# A minibinder for the Lcl C-terminal domain-containing protein of Labilithrix luteola

Target sequence: MMRRTISARLVLLGLVVTLPTLADADADQYVAFNRQDVHITDFHTHLVWDRRVGPVVTFAEATALCAPNARVPTVKELLTLVDETPHPEYDETTGGLVTKMIDRDAFPATPVDAEYWTSSPSSPNYLFTVDFSTGSTATARYNGASLDKRRLRCVRFQK

Starting minibinder: MPRVRDVDDLEPGEKYFVRARDYRGRRREGYIIFERDDGDYVYFSDYYSRRRGEVDRERALDLLR

In silico complex, binder last:
Amino acid sequence: MMRRTISARLVLLGLVVTLPTLADADADQYVAFNRQDVHITDFHTHLVWDRRVGPVVTFAEATALCAPNARVPTVKELLTLVDETPHPEYDETTGGLVTKMIDRDAFPATPVDAEYWTSSPSSPNYLFTVDFSTGSTATARYNGASLDKRRLRCVRFQK
Amino acid sequence: MPRVRDVDDLEPGEKYFVRARDYRGRRREGYIIFERDDGDYVYFSDYYSRRRGEVDRERALDLLR
């Protein structure tokens, strides 16, 4: 029985399909070890982001919702989430594509129907906001009469 | 080798094998060093890279098998 080729052919083909290791994952910007994790670590900034987004709120409400373990991001921090490559997402409600300027795998719950609060002053009574549909900044009124409501993504430093 | 059934059974400084799907859905496996549990998060370091990570406590056992 001359079956010298069975093992040799498997060896010569040499293809081993292995799962990527945790070391391979460390090359990525973000890490979440469960798809259902509600937080994600950004290894470029050492920030930990909440992956959830709730309804629009005033800035005072946003601050209270992030406390005590987290806070409203600065404009520089929130801009680090902007992906300059647009990502189309199919919206089953409208039956069409919605463009999002954010890593959709890292932040799957990112509605773009409103801008997002930052804690960074743009002018008296106004703070910078970020628009993830375009990757641009705008402003919103946080103080005084006629307060604006915007979306919120809480952040904290990695401990 | 008993299966870890409670986060309170994790021993600080001990190495654990983990399998997970990362945020892109890719299967990942490797070793972590368990550091601490603060009631909300489980903290660990990657055995190879030494990079620190954390997971929501309620999901930590999913990584351990």

All structures here are computed, and every verdict on binding comes from a prediction of the interface rather than a measurement.

## Round 1: Y23→D and R27→E

Y23→D with R27→E is predicted to weaken binding. In the starting design, the binder's loop residue Y23 nestles among target D28, Y30, V31, I40, D105 and A106, while binder R27 lies against target L19. The variant has no reliable placement. An aspartate at 23 probably suits this partly nonpolar, partly acidic site poorly, although either substitution could be responsible. The starting sequence remains the working design.

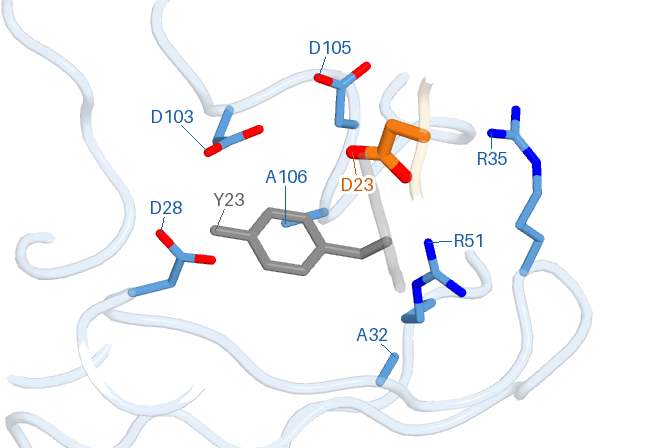
Y23→D, overlaid on the earlier pose near target D28, D105 and A106, with the old side chain gray, the new one orange and target residues blue. Each close-up shows one of several predicted models, with close polar atoms joined by dashes; some don't hold up in repeat predictions, and the text doesn't count them.

## Round 2: Y23→S

With Y23→S, the modelled interface deteriorates, and the substitution is dropped. Again the binder's position is uncertain. Serine offers a hydroxyl and no charge, so the likely deficit is the aromatic ring that reaches target Y30, V31 and I40.

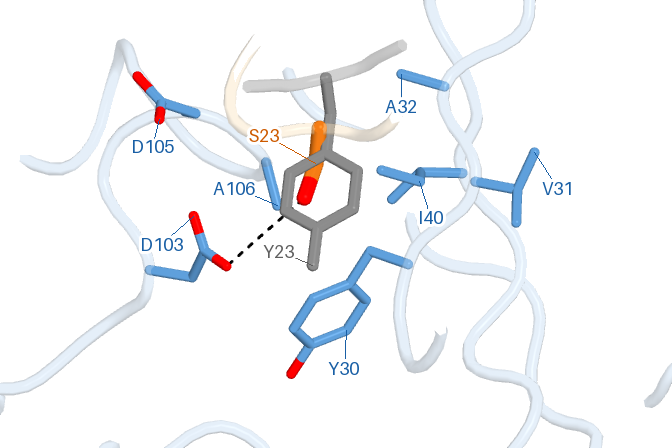
Y23→S beside target Y30, V31, I40 and A106.

## Round 3: R21→E and F44→L

The calculation favors R21→E with F44→L, and both enter the working design. In the binder's first strand, R21 rests against target R35, placing two positive groups together. Glutamate forms a salt bridge there and gains a backbone hydrogen bond. In the third strand, leucine keeps the phenylalanine's contact with target F33. Charge complementarity is a plausible explanation, but neither substitution is tested alone.

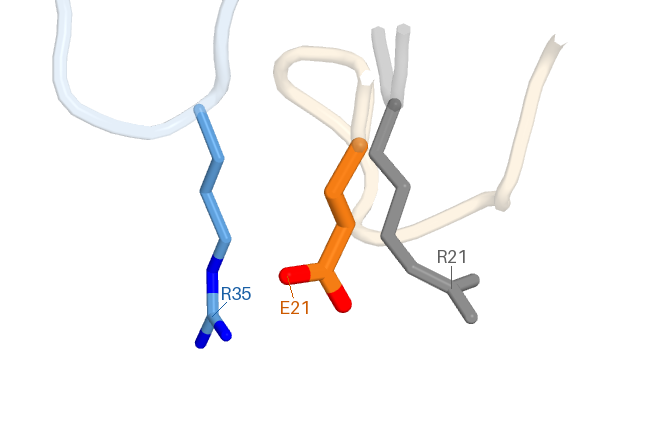
R21→E next to target R35.

## Round 4: V55→A

V55→A is predicted to stabilize the complex and is carried forward. Valine in the binder's fourth strand presses against target F33, whereas alanine only grazes F33, N34 and D37. Binder D56 gains a backbone hydrogen bond to target D37, suggesting that the smaller side chain lets the strand settle more comfortably.

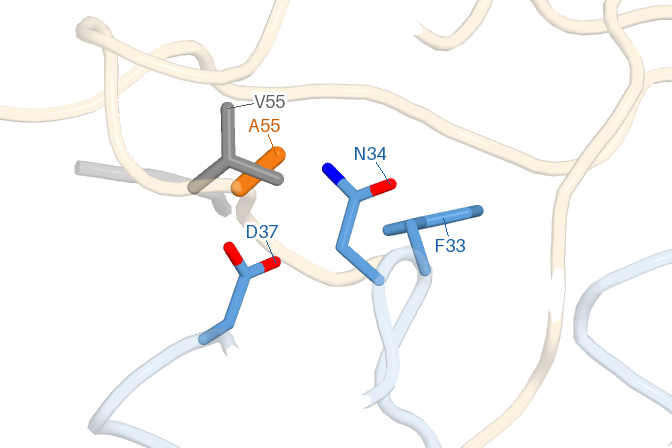
V55→A with target F33, N34 and D37.

## Round 5: E29→I and E54→R

Combining E29→I and E54→R is predicted to be severely damaging. In the working design, which stays unchanged, binder E29 only brushes target P20, T21 and L22, but binder E54 forms a salt bridge with target R156. The variant yields no trustworthy pose. Arginine would turn that attraction into repulsion, though a cost from isoleucine cannot be excluded.

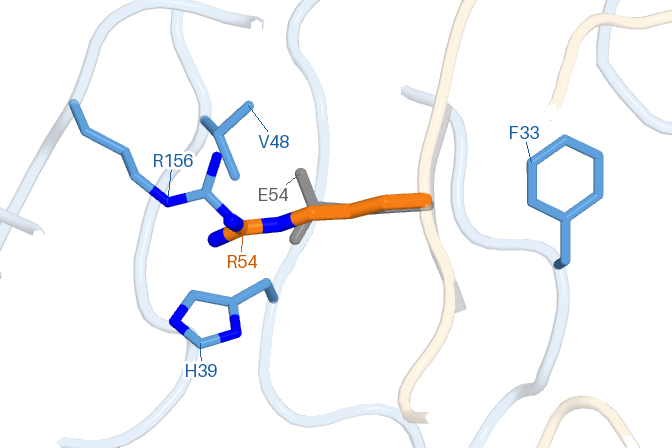
E54→R, superimposed on the earlier pose near target V48 and R156.

## Round 6: E21→Y and G53→S

E21→Y with G53→S is disfavored by the calculation and set aside. Tyrosine preserves the backbone hydrogen bond to target R35 but gives up the salt bridge and side-chain packing. Serine makes fuller contact with target F33 than glycine does, yet binder D46, R52 and D56 lose hydrogen bonds to the target. The lost charge pair or crowding along the fourth strand could be the cause.

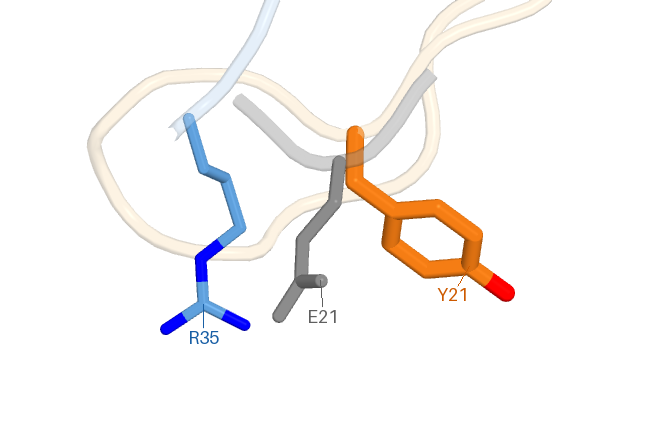
E21→Y beside target R35.

## Round 7: E29→V and L63→Q

After E29→V and L63→Q, the modelled interface deteriorates sharply, and neither is kept. L63, in the binder's helix, lies against target F33 and N34, while binder E29 makes only glancing contacts. The variant cannot be placed with confidence. A polar amide may cover F33 poorly, but this is also the second pairing in which a nonpolar residue at 29 accompanies a large loss.

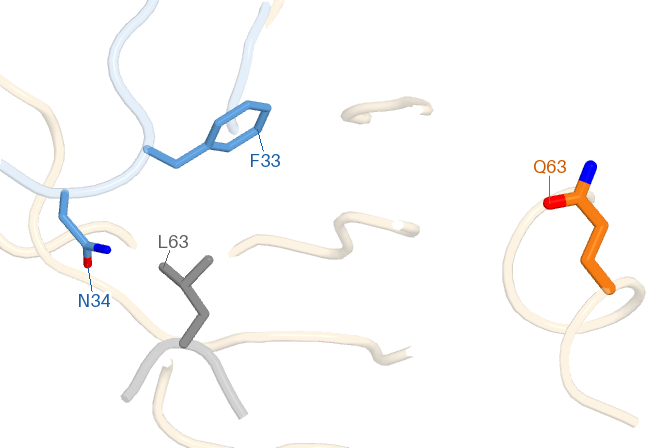
L63→Q, laid over the earlier pose near target F33 and N34.

## Round 8: L44→K and E54→D

L44→K with E54→D is predicted to destabilize the complex, so the working design stands. Lysine still touches target F33 and adds a salt bridge to target D37. Aspartate retains the bridge to target R156 and contacts target V48. Nearby, binder Y41 loses its hydrogen bond to target H39. The extra charge pair may not repay the cost of a charged group near F33 or a shorter acid at 54.

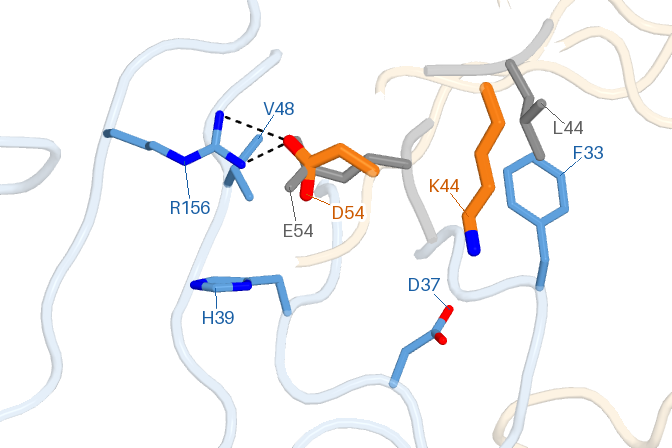
E54→D and L44→K among target F33, D37, V48 and R156.

## Round 9: R28→K

R28→K is predicted to be tolerated, leaving binding about the same. Arginine in the binder's second strand touches target L22 and A25, and lysine keeps only the L22 contact. Either long, basic side chain appears adequate. The working design retains arginine.

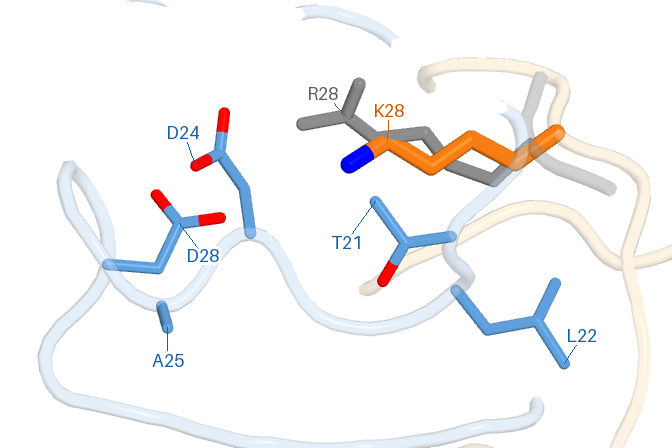
R28→K near target L22, A25 and D28.

## Round 10: A20→F and D56→Q

A20→F together with D56→Q is predicted to strengthen binding, and both join the working design. Alanine in the binder's first strand scarcely reaches target L22 and F33, whereas phenylalanine contacts both. Glutamine removes a negative charge next to target D37 while keeping a hydrogen bond to the backbone of target V38. Fuller nonpolar contact and reduced repulsion may each contribute.

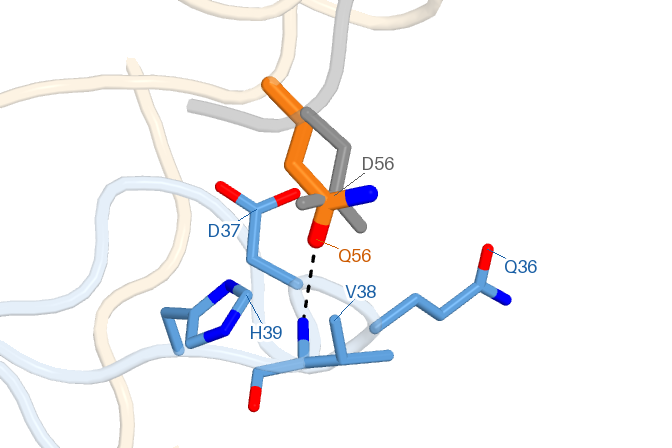
D56→Q alongside target D37 and V38.

## Round 11: E54→Y and A55→L

The calculation strongly disfavors E54→Y with A55→L, and the pair is discarded. In the working design, binder E54 touches target V48 and pairs with target R156, while binder A55 now fits against target F33. No dependable pose emerges for the variant. Tyrosine cannot supply the salt bridge, and leucine may be too bulky where alanine outperforms valine.

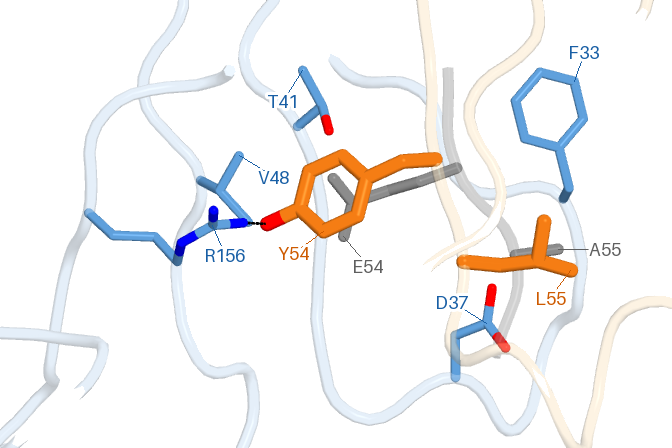
E54→Y and A55→L with target F33, V48 and R156.

## Round 12: Y23→R and R59→E

Y23→R with R59→E is predicted to weaken binding greatly and is not adopted. Binder Y23 occupies its site by target Y30 and I40, while the binder's loop residue R59 bonds to the backbone of target Q36 and pairs with target D37. The variant's placement is unresolved. It both removes the ring and would set an acid against D37, and either could be costly.

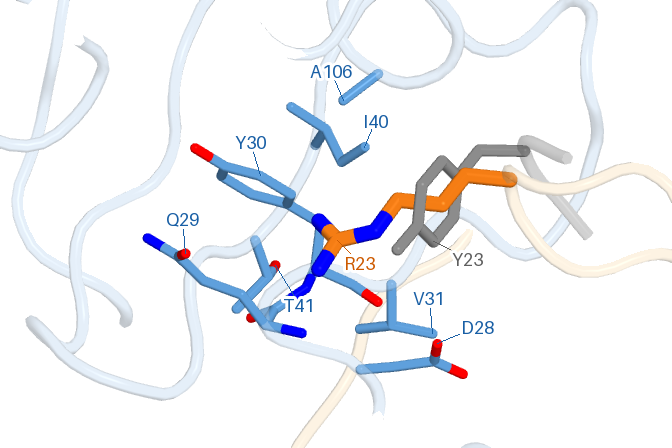
Y23→R, overlaid on the earlier pose near target Y30, V31, I40 and A106.

## Round 13: R26→K and Q56→V

With R26→K and Q56→V, the modelled interface deteriorates, and the working design is unchanged. Binder R26 forms a salt bridge with target D28, but lysine finds no lasting partner. Valine still touches target D37, yet its side chain cannot replace glutamine's hydrogen bond to the backbone of target V38. Either lost polar contact could explain the result.

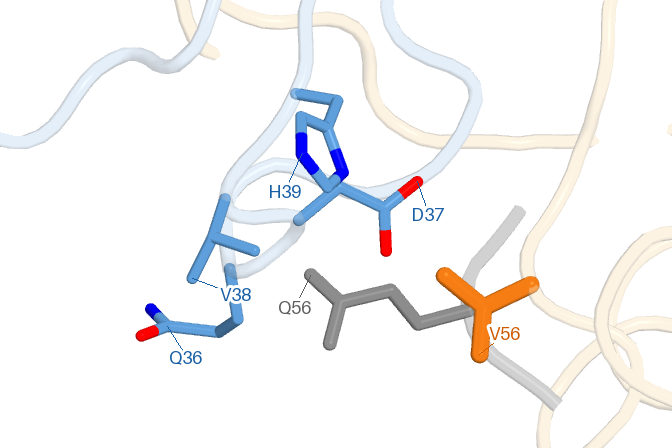
Q56→V beside target D37 and V38.

## Round 14: R24→L and R51→K

R24→L with R51→K is predicted to be damaging, and both are left behind. The binder's loop residue R24 bridges to target D103 and D105. Leucine touches D105 and gains a backbone hydrogen bond to target R35, but cannot pair with the acids. Lysine at binder position 51 keeps contact with target F43 and loses target A25. The missing salt bridges seem the likelier cause, though they are not isolated.

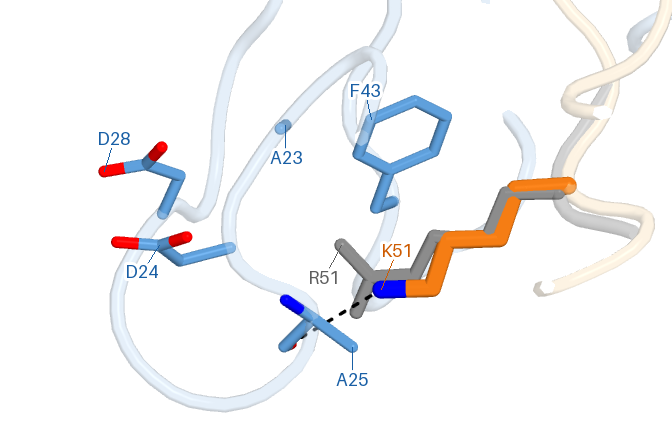
R51→K near target A25 and F43.

## Round 15: E54→Y

On its own, E54→Y is predicted to destabilize the complex markedly, so glutamate stays. Tyrosine gives up both target V48 and the salt bridge to target R156, merely skimming target F33 and T41. This substitution is therefore enough to produce a large loss like that of round 11, leaving the effect of A55→L unknown.

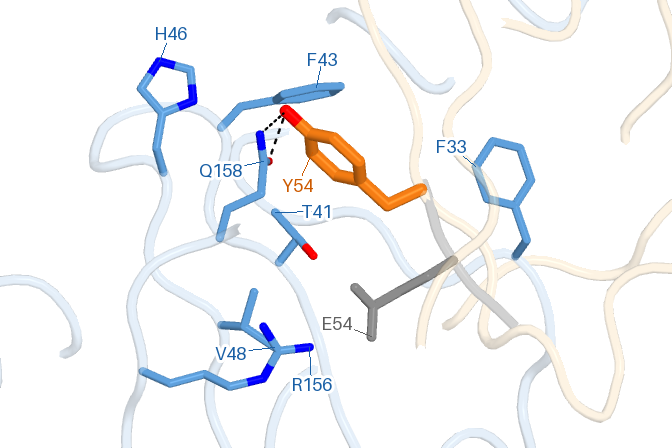
E54→Y among target F33, T41, V48 and R156.

## Round 16: E21→Y and R24→Y

E21→Y with R24→Y is heavily disfavored by the calculation and goes no further. In the working design, binder E21 lies against target R35, and binder R24 pairs with target D103 and D105. The variant has no convincing pose. Both tyrosines remove a charge that complements the neighboring target surface, which probably matters more than any packing their rings could offer.

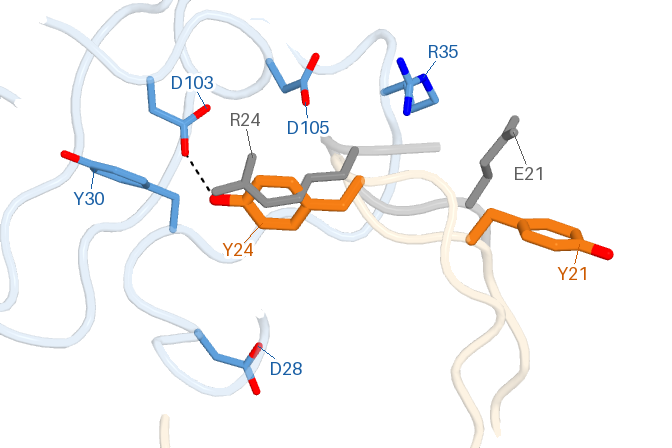
R24→Y and E21→Y with target R35, D103 and D105.

## Round 17: Y41→N and Y48→E

Y41→N with Y48→E is predicted to be advantageous, and both pass into the working design. In the binder's third strand, Y41 hydrogen-bonds to target H39, whereas asparagine only brushes target R156. Neither residue at binder loop position 48 makes persistent contact with the target. The contacts do not explain this gain.

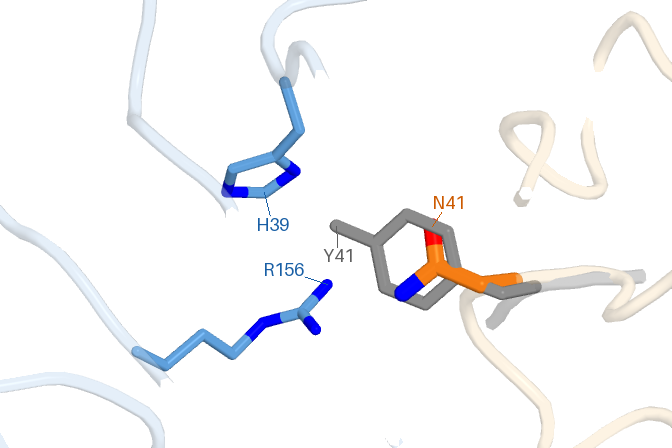
Y41→N near target H39 and R156.

## Round 18: R28→V and R59→Q

The modelled interface deteriorates substantially with R28→V and R59→Q, and neither is retained. Binder R28 by now forms a salt bridge with target D28, which valine exchanges for contact with target T21 and L22. Glutamine at 59 loses the bridge to target D37 and the hydrogen bond to the backbone of target Q36. Binder Q56 also loses its hold on D37. Removing two positive charges from an acidic surface is the probable cost.

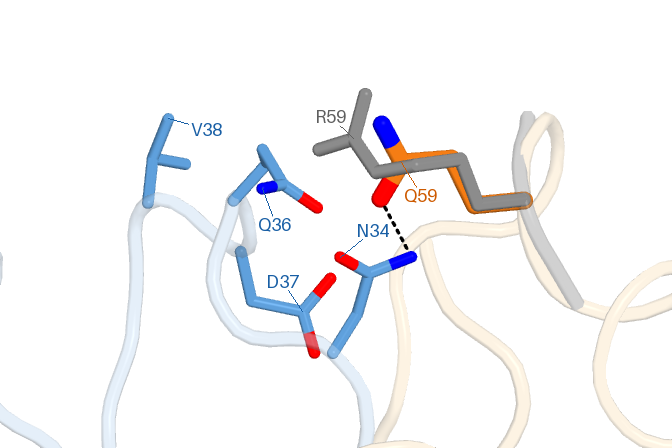
R59→Q beside target N34, Q36 and D37.

## The final design

The best design is that of round 17, carrying A20→F, R21→E, Y41→N, F44→L, Y48→E, V55→A and D56→Q. It is predicted to bind far better than the starting sequence, and its interface is modelled with confidence.

Final minibinder: MPRVRDVDDLEPGEKYFVRFEDYRGRRREGYIIFERDDGDNVYLSDYESRRRGEAQRERALDLLR

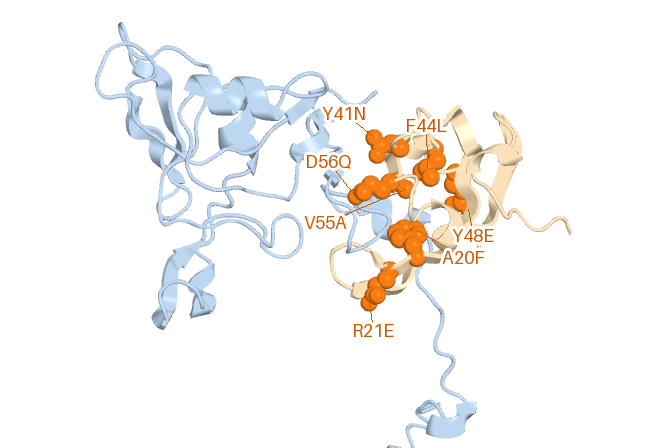
The final complex, with the target pale blue, the binder pale orange and side chains that differ from the start shown as orange spheres.

## What the target asks of a binder

The clearest preferences in the predictions come from single substitutions. They favor tyrosine at binder position 23, against target Y30, I40 and A106; glutamate at 54, paired with target R156; and a small alanine at 55, near target F33.

Paired substitutions give less certain support for the rest. The calculation favors covering target F33 with nonpolar side chains, here binder F20, L44 and L63. It favors binder arginines facing the target's acids: R24 at D103 and D105, R26 and R28 at D28, and R59 at D37, although lysine is tolerated at 28 in an earlier design. An acid at binder position 21 appears to suit target R35, and a neutral hydrogen-bond donor at 56 suits target D37 and the backbone of V38.

The predictions advise against removing the ring at binder position 23, giving up the acid at 54, stripping these arginines of their charge, or placing like charges face to face.